# Designing a minibinder for a WapI family immunity protein

How can a small protein grip a surface where oily, polar and charged groups sit side by side? Covering a nonpolar side chain frees it from water, but covering a polar one carries a cost unless it gains a new partner. The strands and loops of this target, a WapI family immunity protein from Burkholderiales, pose that problem for a 71-residue minibinder.

All structures and changes in binding here are predictions, not measurements.

Target sequence: MTIGTSRVRLHSGLRFSDHDCFLEVDGSVEDDPSLQSCGDARLIVRIQSNGYSGQATAWVHGEDLLRFREELASLNASLRGKAGLSSMSPGVLAIEVLSVSSRGHVAVQGSIGGQLYGENAMFWHSVSFGFEFEQSQLEQATRASWLQGDAA

Starting binder: MEKLIKKLFERLEDPHIQAVEYEGSLYAEVESEGKAAFFLVDKDLEVMHIMSDSKEFQKRVLEVIEEAKNQ

Predicted starting complex, target first:
Amino acid sequence: MTIGTSRVRLHSGLRFSDHDCFLEVDGSVEDDPSLQSCGDARLIVRIQSNGYSGQATAWVHGEDLLRFREELASLNASLRGKAGLSSMSPGVLAIEVLSVSSRGHVAVQGSIGGQLYGENAMFWHSVSFGFEFEQSQLEQATRASWLQGDAA
Amino acid sequence: MEKLIKKLFERLEDPHIQAVEYEGSLYAEVESEGKAAFFLVDKDLEVMHIMSDSKEFQKRVLEVIEEAKNQ
Repeated sequence: MTIGTSRVRLHSGLRFSDHDCFLEVDGSVEDDPSLQSCGDARLIVRIQSNGYSGQATAWVHGEDLLRFREELASLNASLRGKAGLSSMSPGVLAIEVLSVSSRGHVAVQGSIGGQLYGENAMFWHSVSFGFEFEQSQLEQATRASWLQGDAA
Repeated sequence: MEKLIKKLFERLEDPHIQAVEYEGSLYAEVESEGKAAFFLVDKDLEVMHIMSDSKEFQKRVLEVIEEAKNQ
């Protein structure tokens, strides 16, 4: 139904999955050239990994998006190396997509987190994730709309 | 930095604040009334970066930062 096709076509974000594990990242890039933030993105990250799950918003620099795109494209082409993306805020988002064998096996790992402020205390929360996935998913991930840099 | 956090709680409607101090700077995400903003300020509360899903909310947050800087 439109669900299957629209999941692929309407899911303009990045997705890696294996069995019950997944990482989904949707993004919204600031494209107003009059703003200092032009090219930067707000990402909504959802993860499920080995019984752990979470969701967070992360803000990333446009330079980091471009570097991640280049690294991910290189990983897709060679099945060697790694691609990393981190949030502006330290510790809020870290994603690493990497080769884990000389035979083209790939994995994704990382974490989401944040330090919540109350009026009288602060609390750190975090969830880590990691799983191997079929390398064929790399090509679709390189096409995530927020990675294309159209707003830059 | 604690002065800015207190001012955010004072001026915004029931805010949700996540922030990290790193190398003298504060990286913060603030949500209030269904709007969100991210900002980075240095030790003198000079705004190095700001981004929001609402230009009105961004302006509001900048006003709070300026109040904290001047007090």

Each variant mutates the binder and is compared with the best design so far, initially the starting sequence.

## 1. F38→M

What does F38→M do in the binder's third strand?

Result: It is strongly disfavored by the calculation. Phenylalanine rests against target W59 and M88, whereas methionine leaves both and meets target R42. A flexible chain seems a poor substitute for the flat ring.

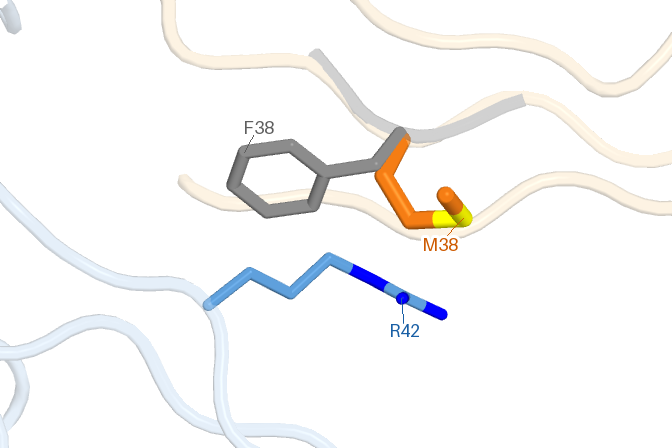
F38→M near target R42, with the old binder overlaid on the new pose; in close-ups, old side chains are gray, new ones orange and target residues blue. In every panel, a dashed line is a polar contact in that particular model; the text goes by what most predictions agree on, which may be fewer bonds.

## 2. A19→K and E29→R

What happens with A19→K in the first strand and E29→R in the second?

Result: The calculation strongly disfavors the pair. Beforehand, A19 hydrogen-bonds through its backbone to target Q115 and touches target Y117, while E29 lies against target T57. The variant cannot be placed reliably, so its contacts are unknown and neither mutation can be singled out.

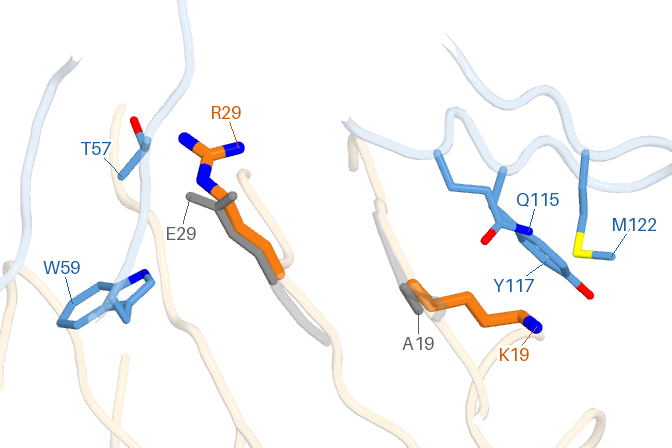
A19→K and E29→R with target T57, W59, Q115 and Y117.

## 3. F38→L

How does the branched side chain of F38→L fare?

Result: This variant is heavily disfavored. Leucine keeps contact with target W59 and reaches target R42 and T57, but loses target M88. Methionine loses M88 too, suggesting that nonpolar character alone is insufficient here.

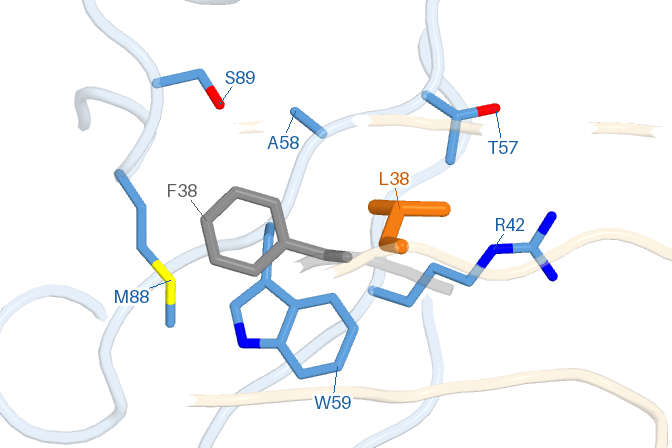
F38→L with target R42, T57, W59 and M88.

## 4. F9→K

What is the effect of F9→K in the first helix?

Result: The calculation disfavors it by a wide margin. Phenylalanine covers target Y117, G118 and E119; lysine instead hydrogen-bonds to the backbone of Y117 and G118. Binder I17 and Q18 also lose side-on contact with target Y117 and L116, respectively. The new bonds apparently cannot repay the lost packing.

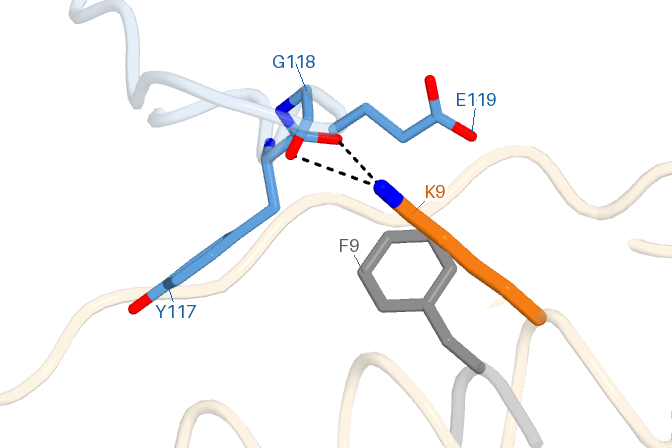
F9→K with target Y117, G118 and E119.

## 5. A19→R and E31→R

How do A19→R and E31→R fare in neighboring strands?

Result: Together they are strongly disfavored. R19 still touches target Y117 but loses alanine's bonds to target Q115. E31 only grazes target R42, and R31 puts a like charge beside it. Binder F9 also leaves its target loop. Both repulsion and broken strand pairing may contribute.

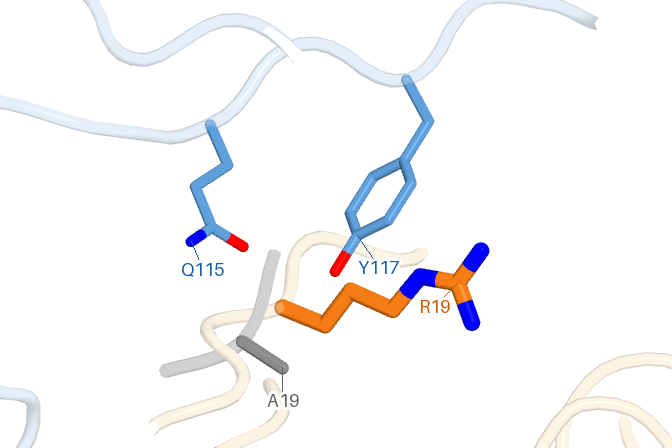
A19→R with target Q115 and Y117.

## 6. H49→Y

What does H49→Y do in the fourth strand?

Result: The calculation favors it, and it becomes the best design so far. Like histidine, tyrosine touches target S37 and M88 and hydrogen-bonds to target D40, but it also lies against target Q36 and D40. The larger ring probably covers more surface while keeping the carboxylate partnered.

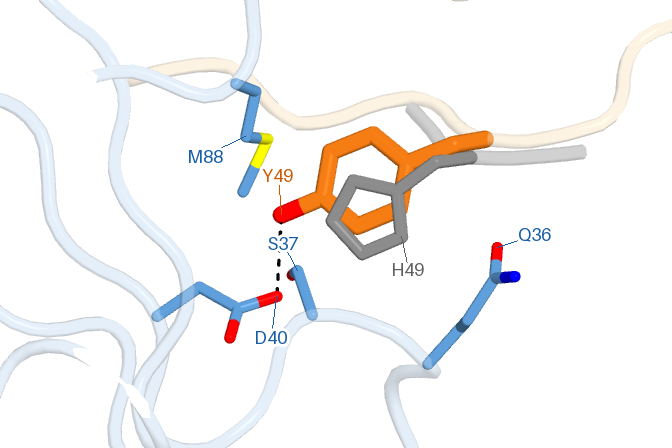
H49→Y with target Q36, S37, D40 and M88.

## 7. V20→I and Q58→R

What follows from V20→I in the first strand and Q58→R in the second helix?

Result: The pair is favored, and both mutations are carried forward. Valine only skims target P90 and W124, while the longer isoleucine settles against W124. Position 58 goes from no steady contact to brushing target L35. Better nonpolar packing is a plausible cause, though neither mutation is tested alone.

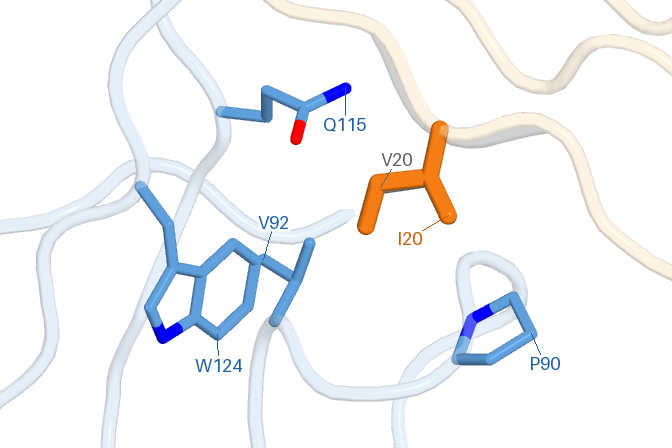
V20→I with target P90, V92, Q115 and W124.

## 8. F9→M and A19→Y

What happens when F9→M accompanies A19→Y?

Result: This combination is disfavored by the calculation. M9 has no lasting hold on the loop that phenylalanine covers. Y19 touches target Y117 but gives up the bonds to target Q115, and binder I17 loses its backbone bond to Y117. This whole edge appears to loosen, and either mutation could be responsible.

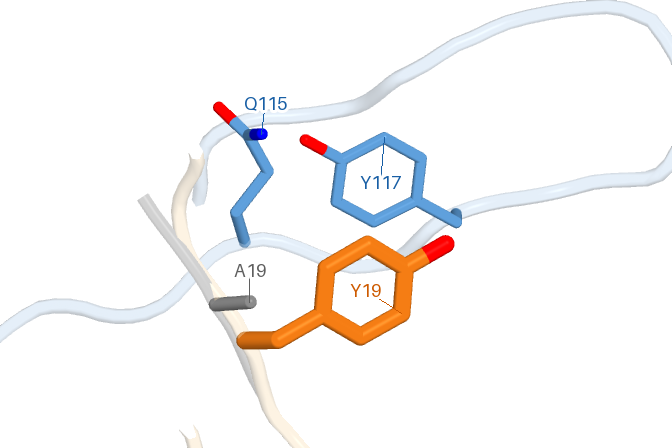
A19→Y with target Q115 and Y117.

## 9. A37→L

What does A37→L change in the third strand?

Result: The calculation is essentially indifferent, and A37 stays. Both side chains make only glancing contact with target W59, so the added bulk seems to find little to cover. Binder E29 loses contact with target T57 at no evident cost.

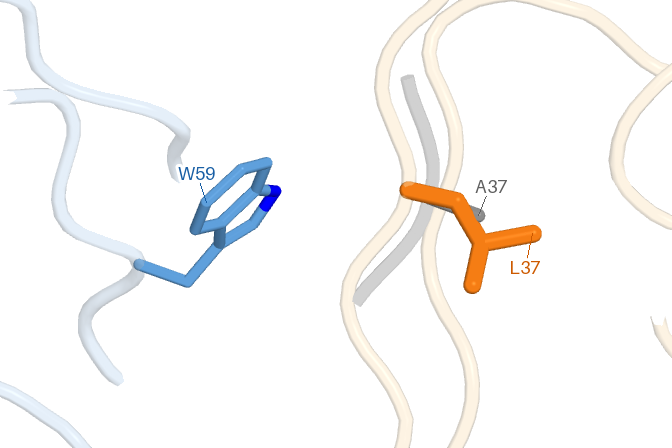
A37→L with target W59.

## 10. A19→T

How does A19→T fare on its own?

Result: It is sharply disfavored. Threonine keeps the backbone pairing with target Q115 but loses alanine's additional bond to that residue and its contact with target Y117. A hydroxyl may suit this spot poorly, although the contacts do not fully explain so large a penalty.

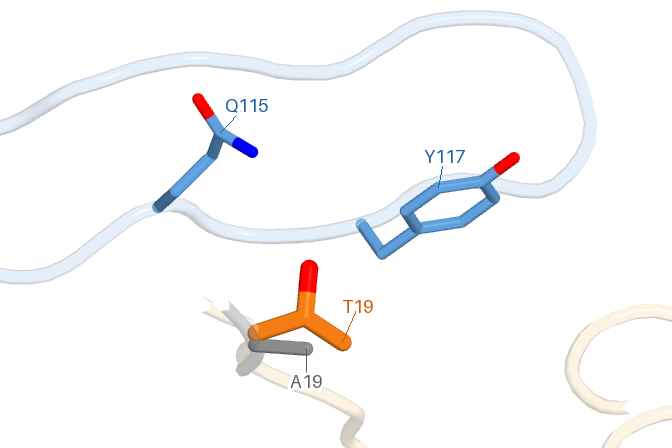
A19→T with target Q115 and Y117.

## 11. F9→H and K55→L

What comes of F9→H and K55→L, one in each helix?

Result: The calculation disfavors this variant. H9 touches target G118 and E119 and bonds to the backbone of target Y117 and G118, but lacks phenylalanine's packing against Y117. L55 exchanges a salt bridge with target D32 for a faint touch on target L35. Either loss could matter.

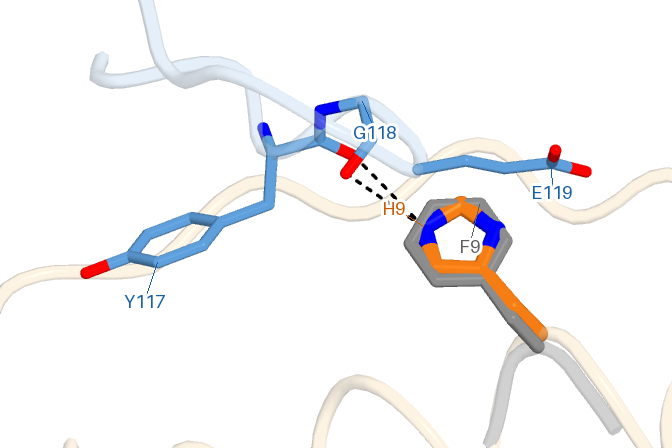
F9→H with target Y117, G118 and E119.

## 12. E29→D and D53→F

What do E29→D in the second strand and D53→F in a loop do together?

Result: They are favored by the calculation, and both join the best design so far. E29 lies against target T57 and W59; the shorter D29 leaves T57 and adds a hydrogen bond to W59. F53 gives up aspartate's salt bridge with target R42 and spreads across target S28, V29, E30 and R42. Broad ring contact may outweigh an ion pair, but the new hydrogen bond could also account for the gain.

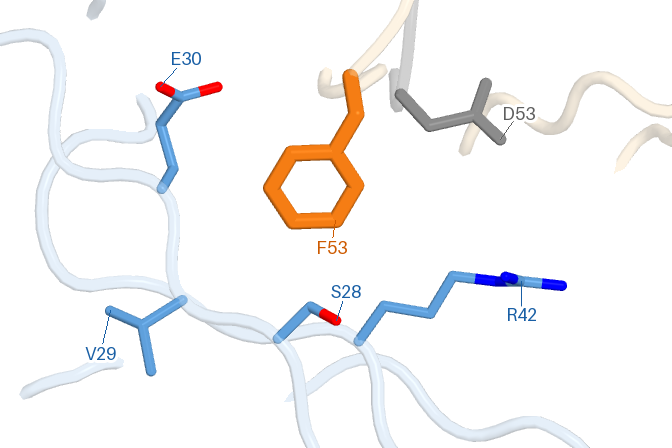
D53→F with target S28, V29, E30 and R42.

## 13. I17→Y and I50→M

How do I17→Y in the first strand and I50→M in the fourth fare?

Result: The variant is strongly disfavored. Y17 still touches target Y117 but loses isoleucine's backbone bond to it, and binder F9 loses its contact there too. Position 50 remains at the fringe of target Q36 and S37. The contacts point toward disturbed strand pairing, without isolating the cause.

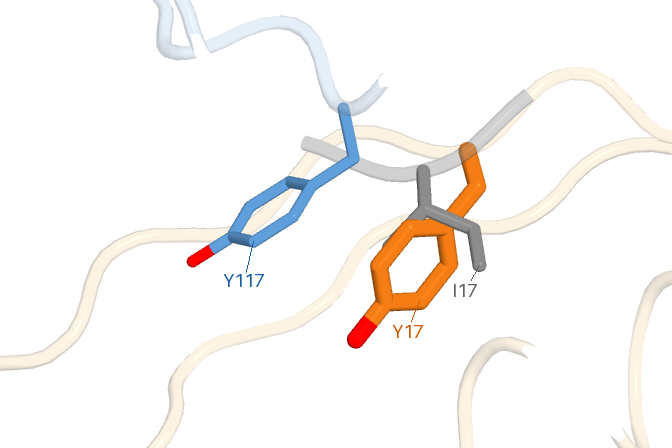
I17→Y with target Y117.

## 14. A19→P

What happens with A19→P?

Result: Proline is disfavored by the calculation. It only grazes target Q115 and Y117, and alanine's hydrogen bonds disappear. Binder F9 also loses target G118 and E119. Proline has no backbone NH to donate, which likely interrupts the strand pairing.

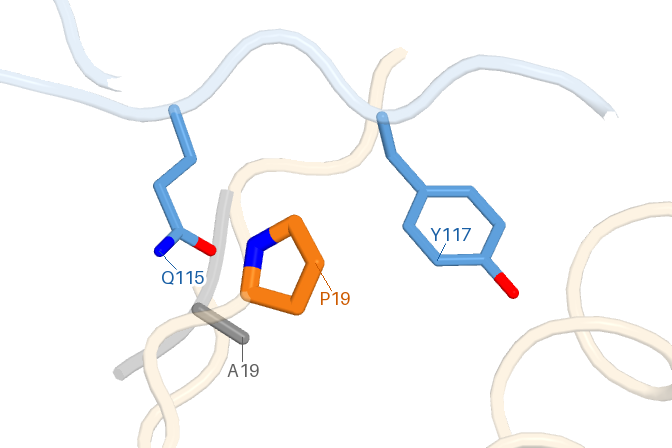
A19→P with target Q115 and Y117.

## 15. A19→G

What is the effect of removing a side chain with A19→G?

Result: The calculation disfavors the change. Glycine preserves backbone pairing with target Q115 but loses the additional bond and the contact with target Y117. Although binder L26 now reaches Y117, alanine's methyl group appears to be useful.

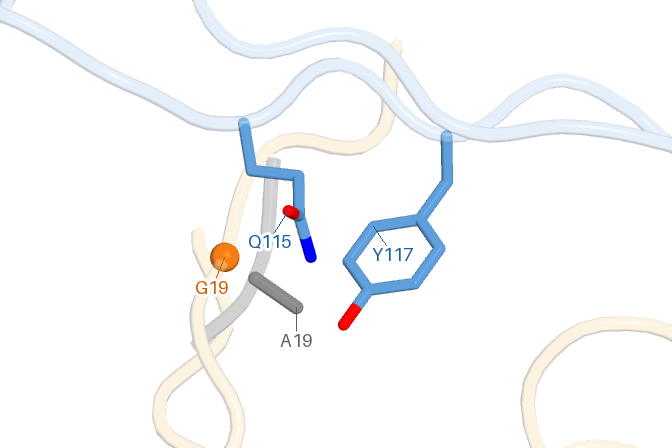
A19→G with target Q115 and Y117.

## 16. Y22→L and Y49→F

What do Y22→L in the first strand and Y49→F in the fourth do?

Result: This pair is disfavored. L22 scarcely reaches target P90, against which tyrosine rests. F49 keeps target Q36, S37 and M88 but, lacking a hydroxyl, loses D40. Binder M48 also loses its backbone bond to target Q36. The penalty cannot be divided between the mutations.

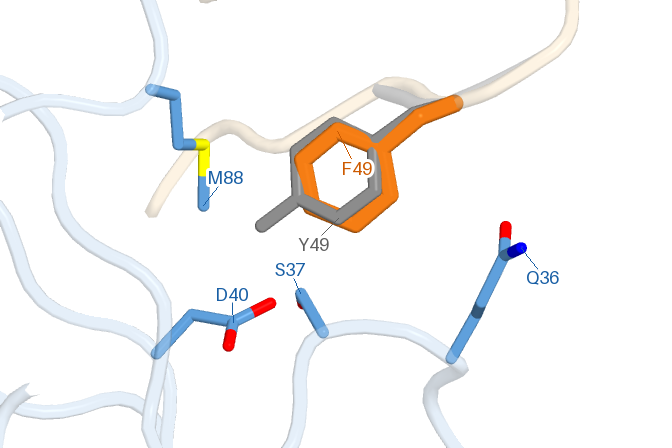
Y49→F with target Q36, S37, D40 and M88.

## 17. A19→I and F38→W

How does A19→I fare alongside F38→W?

Result: The calculation finds little difference, and neither mutation is kept. Like alanine, I19 pairs with target Q115 and touches target Y117, so size alone probably does not explain the other outcomes at this position. W38 retains phenylalanine's contacts with target W59 and M88 and adds a hydrogen bond to target S89. Both may be tolerated, or their effects may cancel.

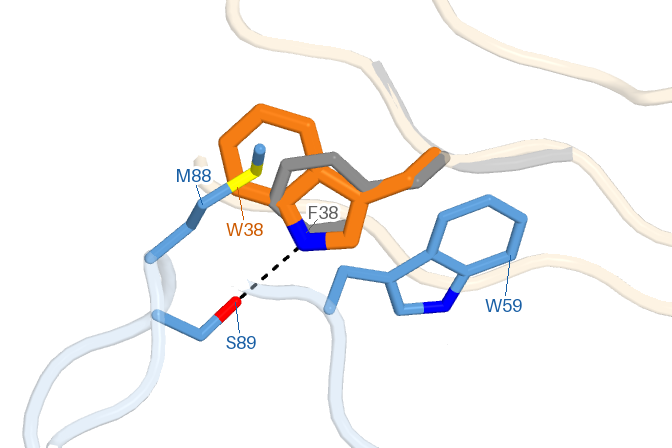
F38→W with target W59, M88 and S89.

## The final design

The best design overall is variant 12, carrying V20→I, E29→D, H49→Y, D53→F and Q58→R. The calculation strongly favors it over the start and models its interface confidently.

Final binder: MEKLIKKLFERLEDPHIQAIEYEGSLYADVESEGKAAFFLVDKDLEVMYIMSFSKEFRKRVLEVIEEAKNQ

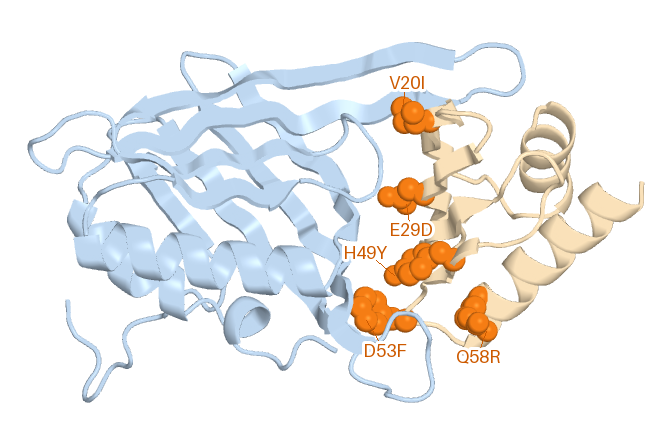
The final complex, with the target pale blue, the binder pale orange and side chains that differ from the start shown as orange spheres.

## What this target wants from a binder

The predictions favor intact backbone pairing of binder I17 and A19 with target Y117 and Q115. Position 19 seems to need a nonpolar side chain that touches Y117 while preserving that pairing: alanine, or perhaps isoleucine.

They also favor aromatic rings: F9 over target residues 117–119, F38 or possibly tryptophan against target W59 and M88, and Y49 with its hydrogen bond to target D40. Support comes only from paired mutations for binder Y22 against target P90, I20 against W124, D29 bonded to W59, and F53 beside R42.

The calculation argues against lysine at binder position 9, methionine or leucine at 38, and threonine, proline or glycine at 19. More tentatively, it discourages tyrosine at 17, long basic side chains or tyrosine at 19, and positive charge at 31, where glutamate forms a salt bridge with target R42 in the final model.